Biochemist: The target is a thioredoxin domain-containing protein from Weeksellaceae: MKNLLFTILFIFPFFGFSQELYQVKTITNYQKLLEDLEKDSANVIYSLNKSELDSIVKQSTKKYTLIHNFAVWCAPCVEGLPEFLKLRGELSHNIQFLLLTTDKDKSIYLTNAQNDFVEKYHVNYPTFNISDKYAKGKKKKYHNFVQLLIPNHKDYGMGISILIRNEDNKVVYASTYNETKDEILGKIKLFIN

The starting design is a minibinder of 63 residues: MSEEKLIRAYRELVEIVEDFKKKGDLDPEKVSDAMEDLLEKNYPDLGRPASRFASDLMMAFGR

Where do they meet?

Structural biologist: Every structure and change in binding here is predicted, not measured. The binder docks through its second and third helices. On helix 2, S32 rests against the target's W73 and Y109, while E29, D33, E36 and E40 face the target lysines K139, K138 and K104. On helix 3, S51 and S55 hydrogen-bond to target N112, and R48 and R52 pair with target E119 and D116. Further along, M58 meets target W73, and M59 meets target A75 and V78.

Biochemist: Could M58G give the binder a tighter hold on the target?

Structural biologist: No, a looser hold is predicted. The helix 3 methionine lies against target W73, and with glycine there the binder has no reliable placement. Glycine removes the side chain and tends to destabilize helices, so either could be responsible. The starting design remains the current lead.

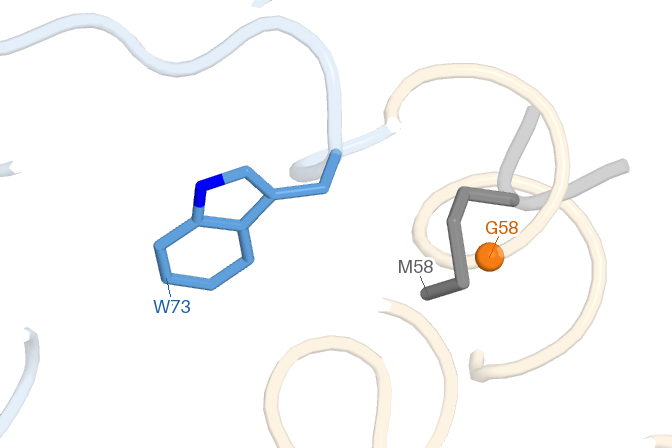
M58G beside target W73, with the variant laid onto the earlier pose, the old side chain in gray, the new residue in orange and the target in blue. The close-ups each come from a single predicted structure, whose polar contacts are dashed; the text follows the consensus of the predictions, so the two can differ.

Biochemist: What is the expected outcome of R63L relative to the current lead?

Structural biologist: Likely comparable, so it is not kept. R63, at the binder's tail, has no steady partner, and leucine only grazes target W73, C74, A75 and P76. Binder P28 also gains contact with W73, to no evident benefit.

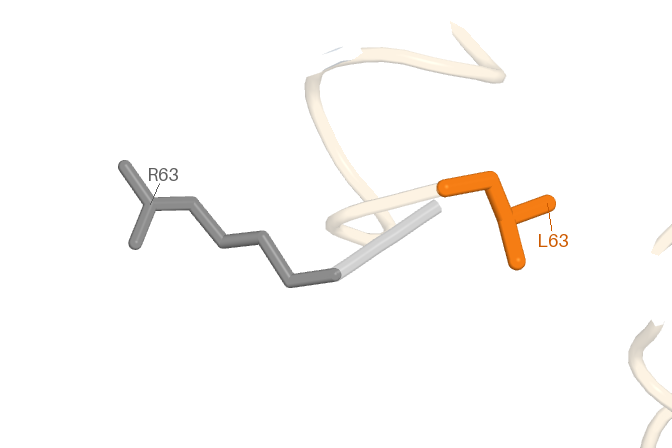
R63L, with the old binder laid onto the new pose and no target residue near enough to draw.

Biochemist: Do S32W and S51N together bring a gain in affinity?

Structural biologist: No, they reduce predicted affinity and are dropped. Binder S32 sits against target W73 and Y109 and hydrogen-bonds to K138, while binder S51 touches target I108 and bonds to N112. The variant cannot be placed with confidence. Tryptophan may be too bulky for the serine's space, but this step cannot separate the substitutions.

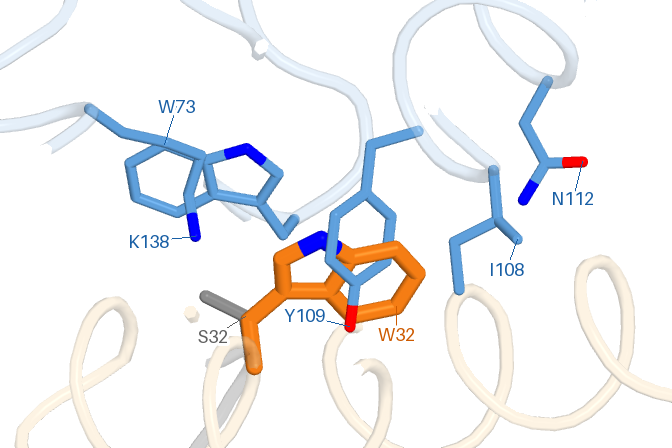
S32W laid onto the earlier pose, among target W73, I108, Y109, N112 and K138.

Biochemist: Is a variant with S32A and M58A worth pursuing?

Structural biologist: Yes, it is predicted to bind better and becomes the current lead. A32 gives up the hydrogen bond to target K138 but keeps the packing with W73 and Y109 and the backbone bond to Y109. A58 only brushes W73. Meanwhile, binder E29 and M59 gain contact with W73, and binder S55 with Y109. Small, helix-favoring alanines may let their neighbors settle closer, though neither can take the credit alone.

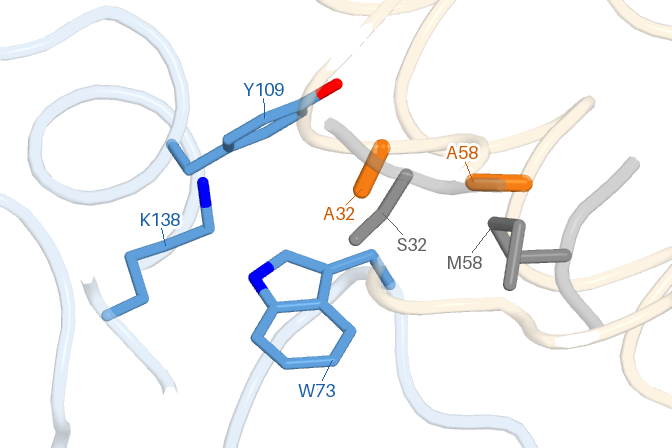
S32A and M58A with target W73, Y109 and K138.

Biochemist: Would you class binding after M59Q as increased, decreased or unchanged?

Structural biologist: Increased, in the prediction, and Q59 is carried forward. Near the end of helix 3, methionine lies against target W73, A75 and V78. Glutamine contacts V72, W73 and A75 and adds a hydrogen bond to the backbone of target V72. It has similar reach but ends in an amide, and that polar anchor plausibly explains the gain.

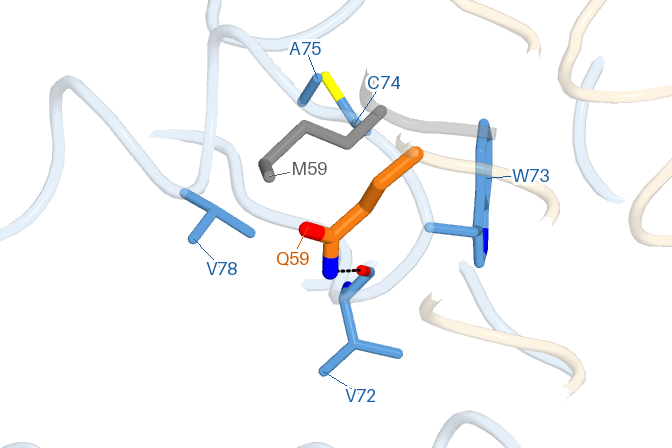
M59Q with target V72, W73, C74, A75 and V78.

Biochemist: What consequence does E36M have for binding?

Structural biologist: Predicted binding becomes far weaker, so E36 stays. In the current lead, this helix 2 glutamate lies along target K104, I108 and Y109 and forms salt bridges with K104 and K138. With methionine, no dependable binding arrangement emerges. Methionine could supply packing but no charge, which suggests that the salt bridges matter.

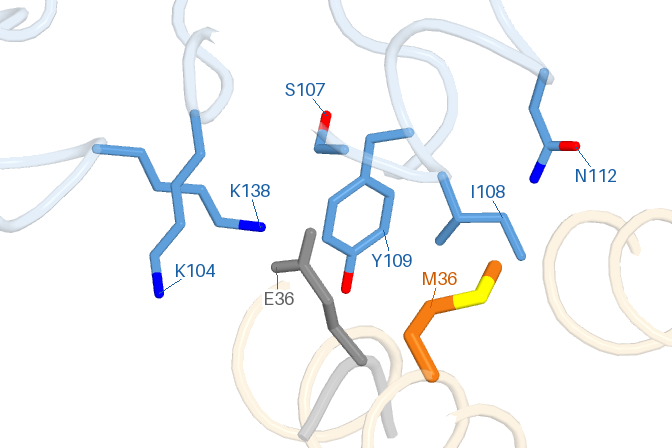
E36M with target K104, I108, Y109 and K138.

Biochemist: Could E29F tighten the hold?

Structural biologist: Yes, the modelled hold is tighter, and this becomes the current lead. Early in helix 2, glutamate touches target W73, K138 and K139 and hydrogen-bonds to the K139 backbone. Phenylalanine loses that bond, keeps those neighbors, and also reaches target Y142 and M158. The ring appears to fill a hydrophobic pocket whose walls include the long carbon chains of the lysines.

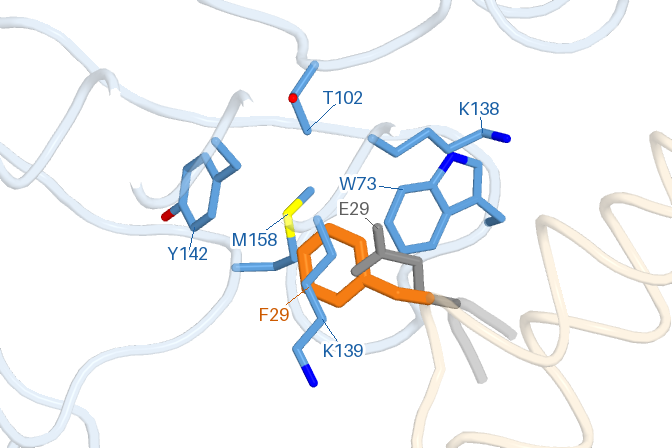
E29F among target W73, K138, K139, Y142 and M158.

Biochemist: How is A58L expected to compare with the current lead?

Structural biologist: Binding is likely impaired, so alanine stays. A58 now rests against target W73. Leucine reaches both W73 and Y109, but binder Q59 loses its packing with target W73 and A75. The branched side chain may prop this end of the helix away, so an added contact need not be a net gain.

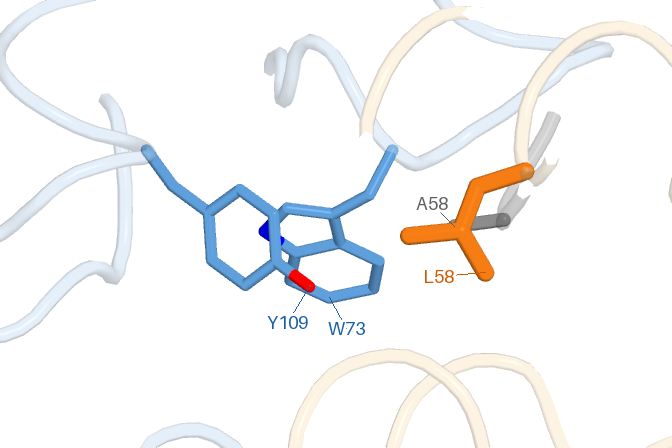
A58L beside target W73 and Y109.

Biochemist: Is E40D a gain-of-affinity substitution?

Structural biologist: No, computed affinity is about the same, and E40 is retained. The shorter aspartate on helix 2 loses the salt bridge to target K104 and scarcely reaches K104 or I108. A bridge between binder R63 and target E79 also disappears. Both pairs seem to contribute little, as is common for salt bridges exposed to water.

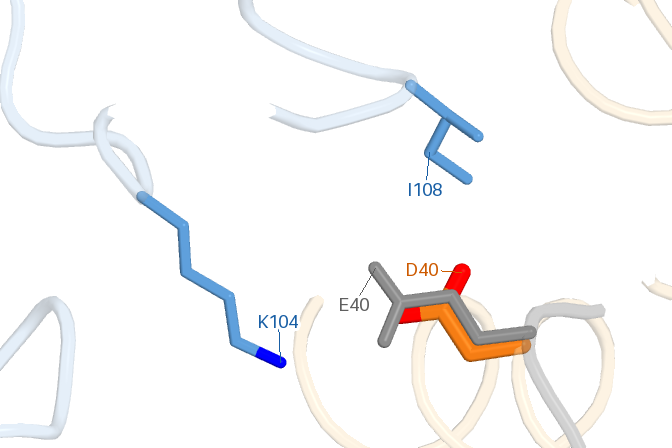
E40D near target K104 and I108.

Biochemist: Is F29E combined with D45L worth pursuing?

Structural biologist: No, it is predicted to bind far worse and is set aside. It removes the ring that contacts target W73, K138, K139, Y142 and M158, and no convincing docked structure remains. D45, in a binder loop, only skims target F17 and S18. The earlier step at position 29 makes the lost ring a likely cause, though D45L may add to the damage.

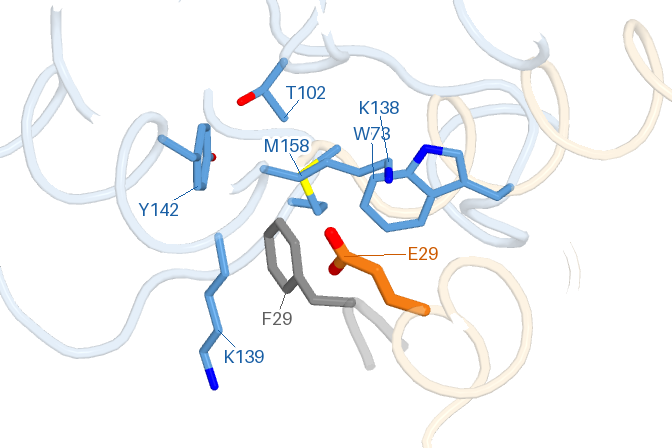
F29E laid onto the earlier pose, among target W73, K138, K139, Y142 and M158.

Biochemist: How would you classify the effect of F29V?

Structural biologist: Predicted binding is greatly decreased, so F29 stays. Valine still touches target W73 and K139 but loses K138, Y142 and M158, and the binder shifts position. Being hydrophobic is apparently not enough without the ring's reach.

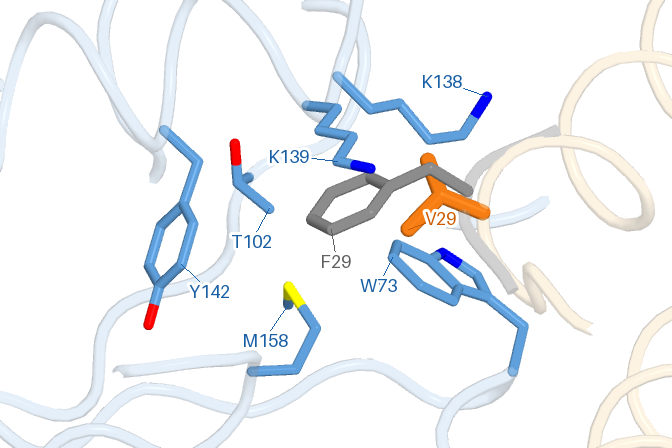
F29V with target W73, K138, K139, Y142 and M158.

Biochemist: What do A32S and Q59F together do to binding?

Structural biologist: It becomes weaker in the prediction, and neither is kept. Serine regains its hydrogen bond to target K138, while binder E36 loses its salt bridge to that lysine. F59 touches target A75, V78 and E79 but gives up glutamine's packing with V72 and W73 and its bond to the V72 backbone. Either substitution could account for the decline.

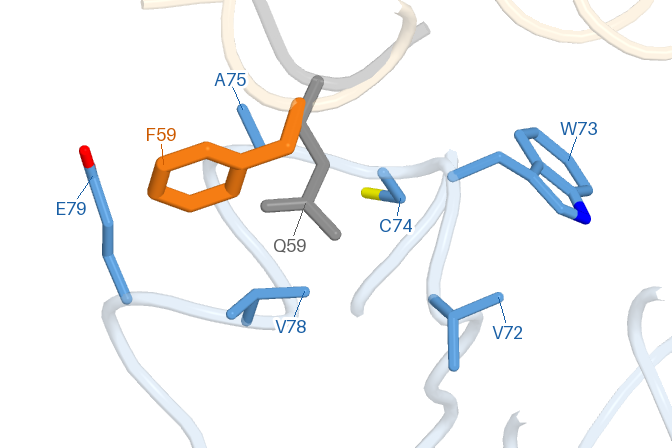
Q59F with target V72, W73, A75, V78 and E79.

Biochemist: Could F53V give a tighter hold?

Structural biologist: No, a looser one is expected, and F53 is retained. Neither side chain at this helix 3 position makes steady contact with the target, so direct contacts don't explain it. Binder Q59 does lose its packing with target A75, and perhaps the phenylalanine supports the binder's own fold.

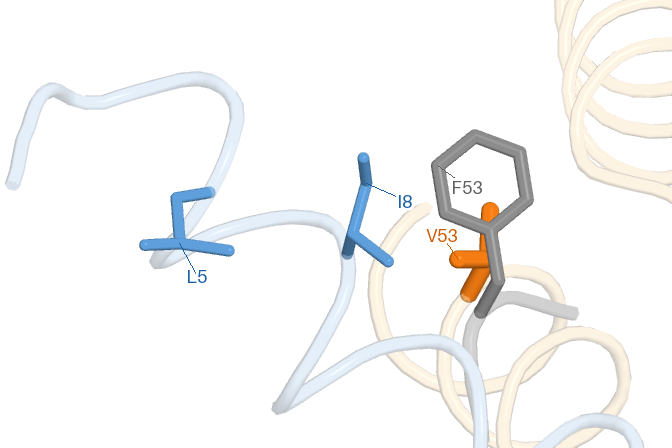
F53V with target L5 and I8.

Biochemist: What outcome is expected for S55I against the current lead?

Structural biologist: Likely improved, and it becomes the current lead. In the middle of helix 3, serine touches target V72 and hydrogen-bonds to N112. Isoleucine trades that bond for packing across V72, Y109 and N112. Binder S51 loses its backbone bond to N112, and binder Q59 its contact with target W73, but covering more nonpolar surface seems to outweigh these losses.

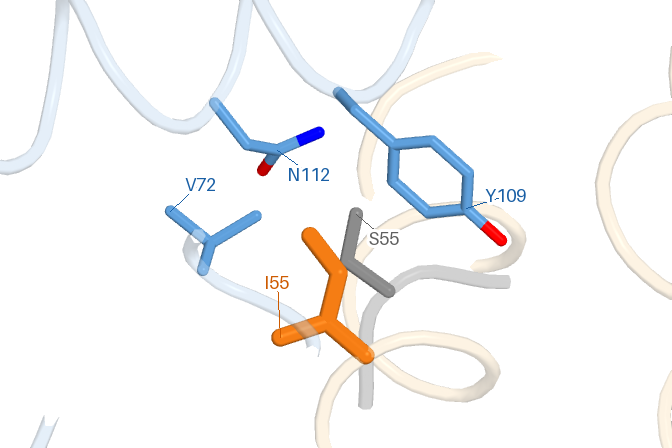
S55I with target V72, Y109 and N112.

Biochemist: Does P28V raise affinity?

Structural biologist: No, predicted affinity is essentially unchanged, so proline stays. At the start of helix 2, either residue rests against target W73. Elsewhere, binder Q59 exchanges target V78 for W73, and binder R63 picks up target A75, with no clear net effect.

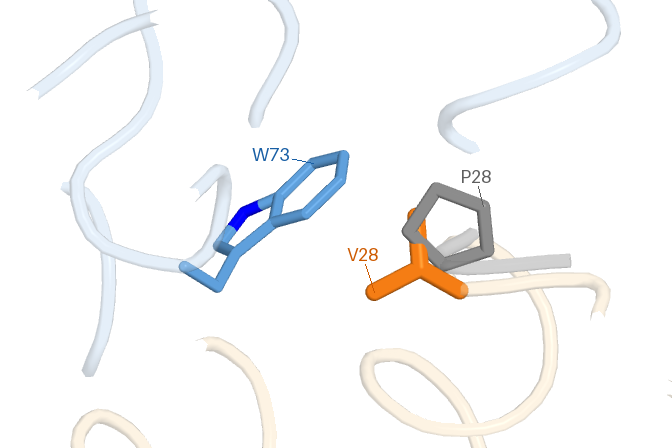
P28V beside target W73.

Biochemist: Is the F29Y variant worth pursuing?

Structural biologist: No, its computed binding is far worse, and it is dropped. Phenylalanine fits among target W73, K138, K139, Y142 and M158, whereas the tyrosine variant finds no trustworthy placement. The only addition is a hydroxyl, so the pocket may lack either room or a hydrogen-bond partner for it.

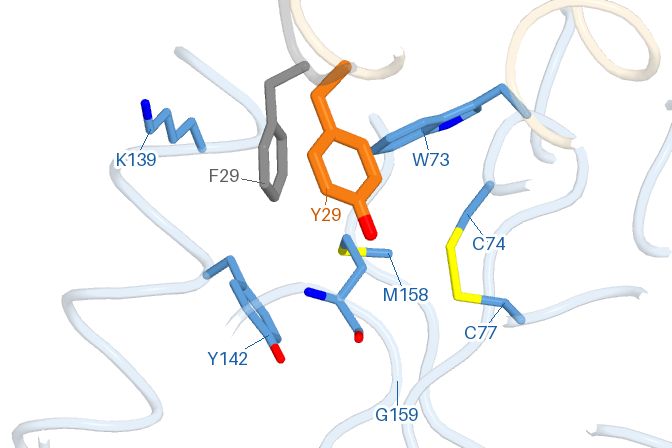
F29Y laid onto the earlier pose, near target W73, C74, C77, Y142 and M158.

Biochemist: Is binding increased, decreased or unchanged with P28V and E40I together?

Structural biologist: About unchanged in the prediction, so the current lead stands. V28 again touches target W73, as proline does. I40 replaces the salt bridge to target K104 with packing against I108. Binder E36 trades its packing with K104 for contact with target S107 and a bond to the I108 backbone. Binder D33 gains packing with target K138, and binder Q59 loses target V78. Since P28V alone is also neutral, position 40 again looks tolerant.

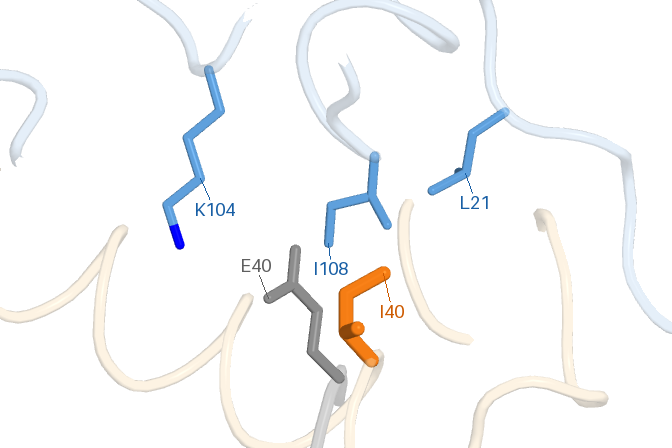
E40I with target L21, K104 and I108.

Biochemist: Which design comes out best overall?

Structural biologist: The one carrying E29F, S32A, S55I, M58A and M59Q. It is predicted to bind far better than the start, with a confidently modelled interface. Its sequence is: MSEEKLIRAYRELVEIVEDFKKKGDLDPFKVADAMEDLLEKNYPDLGRPASRFAIDLAQAFGR

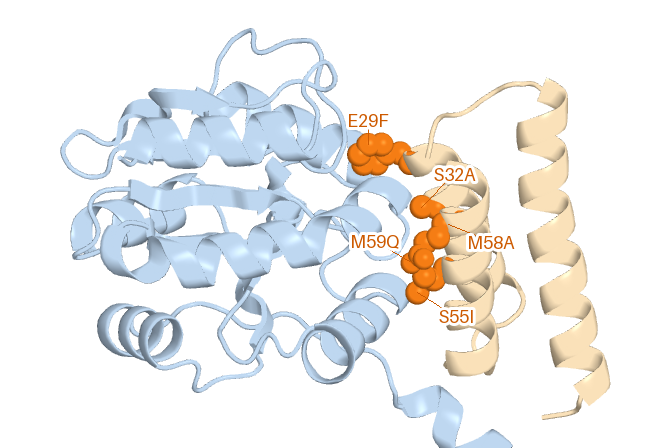
The whole final complex, with the target in pale blue, the binder in pale orange and the side chains that differ from the start as orange spheres.

Biochemist: So what does this target want from a binder?

Structural biologist: The predictions favor two helices fitted closely around target W73 and Y109. On the binder, they favor phenylalanine at 29, reaching target Y142 and M158, and isoleucine at 55, covering target V72 and Y109. Alanines suit 32 and 58, although their benefit appears as a pair. Glutamine at 59 supplies a hydrogen bond to the target's V72 backbone.

Around that center, they favor glutamate at 36, beside target K104 and K138. The best design also pairs its D27, D33 and R52 with target K139, K138 and D116 respectively, and bonds its R48, S51 and R52 to target N112, though no step isolates those contacts. Binder positions 28, 40 and 63 tolerate the substitutions tried.

The predictions argue most strongly against valine, tyrosine or glutamate at 29 and against replacing the charge at 36 with methionine. They also disfavor glycine or leucine at 58, and valine at 53 despite its lack of steady target contact. Tryptophan at 32 and phenylalanine at 59 are suspect too, but each is seen only alongside another substitution.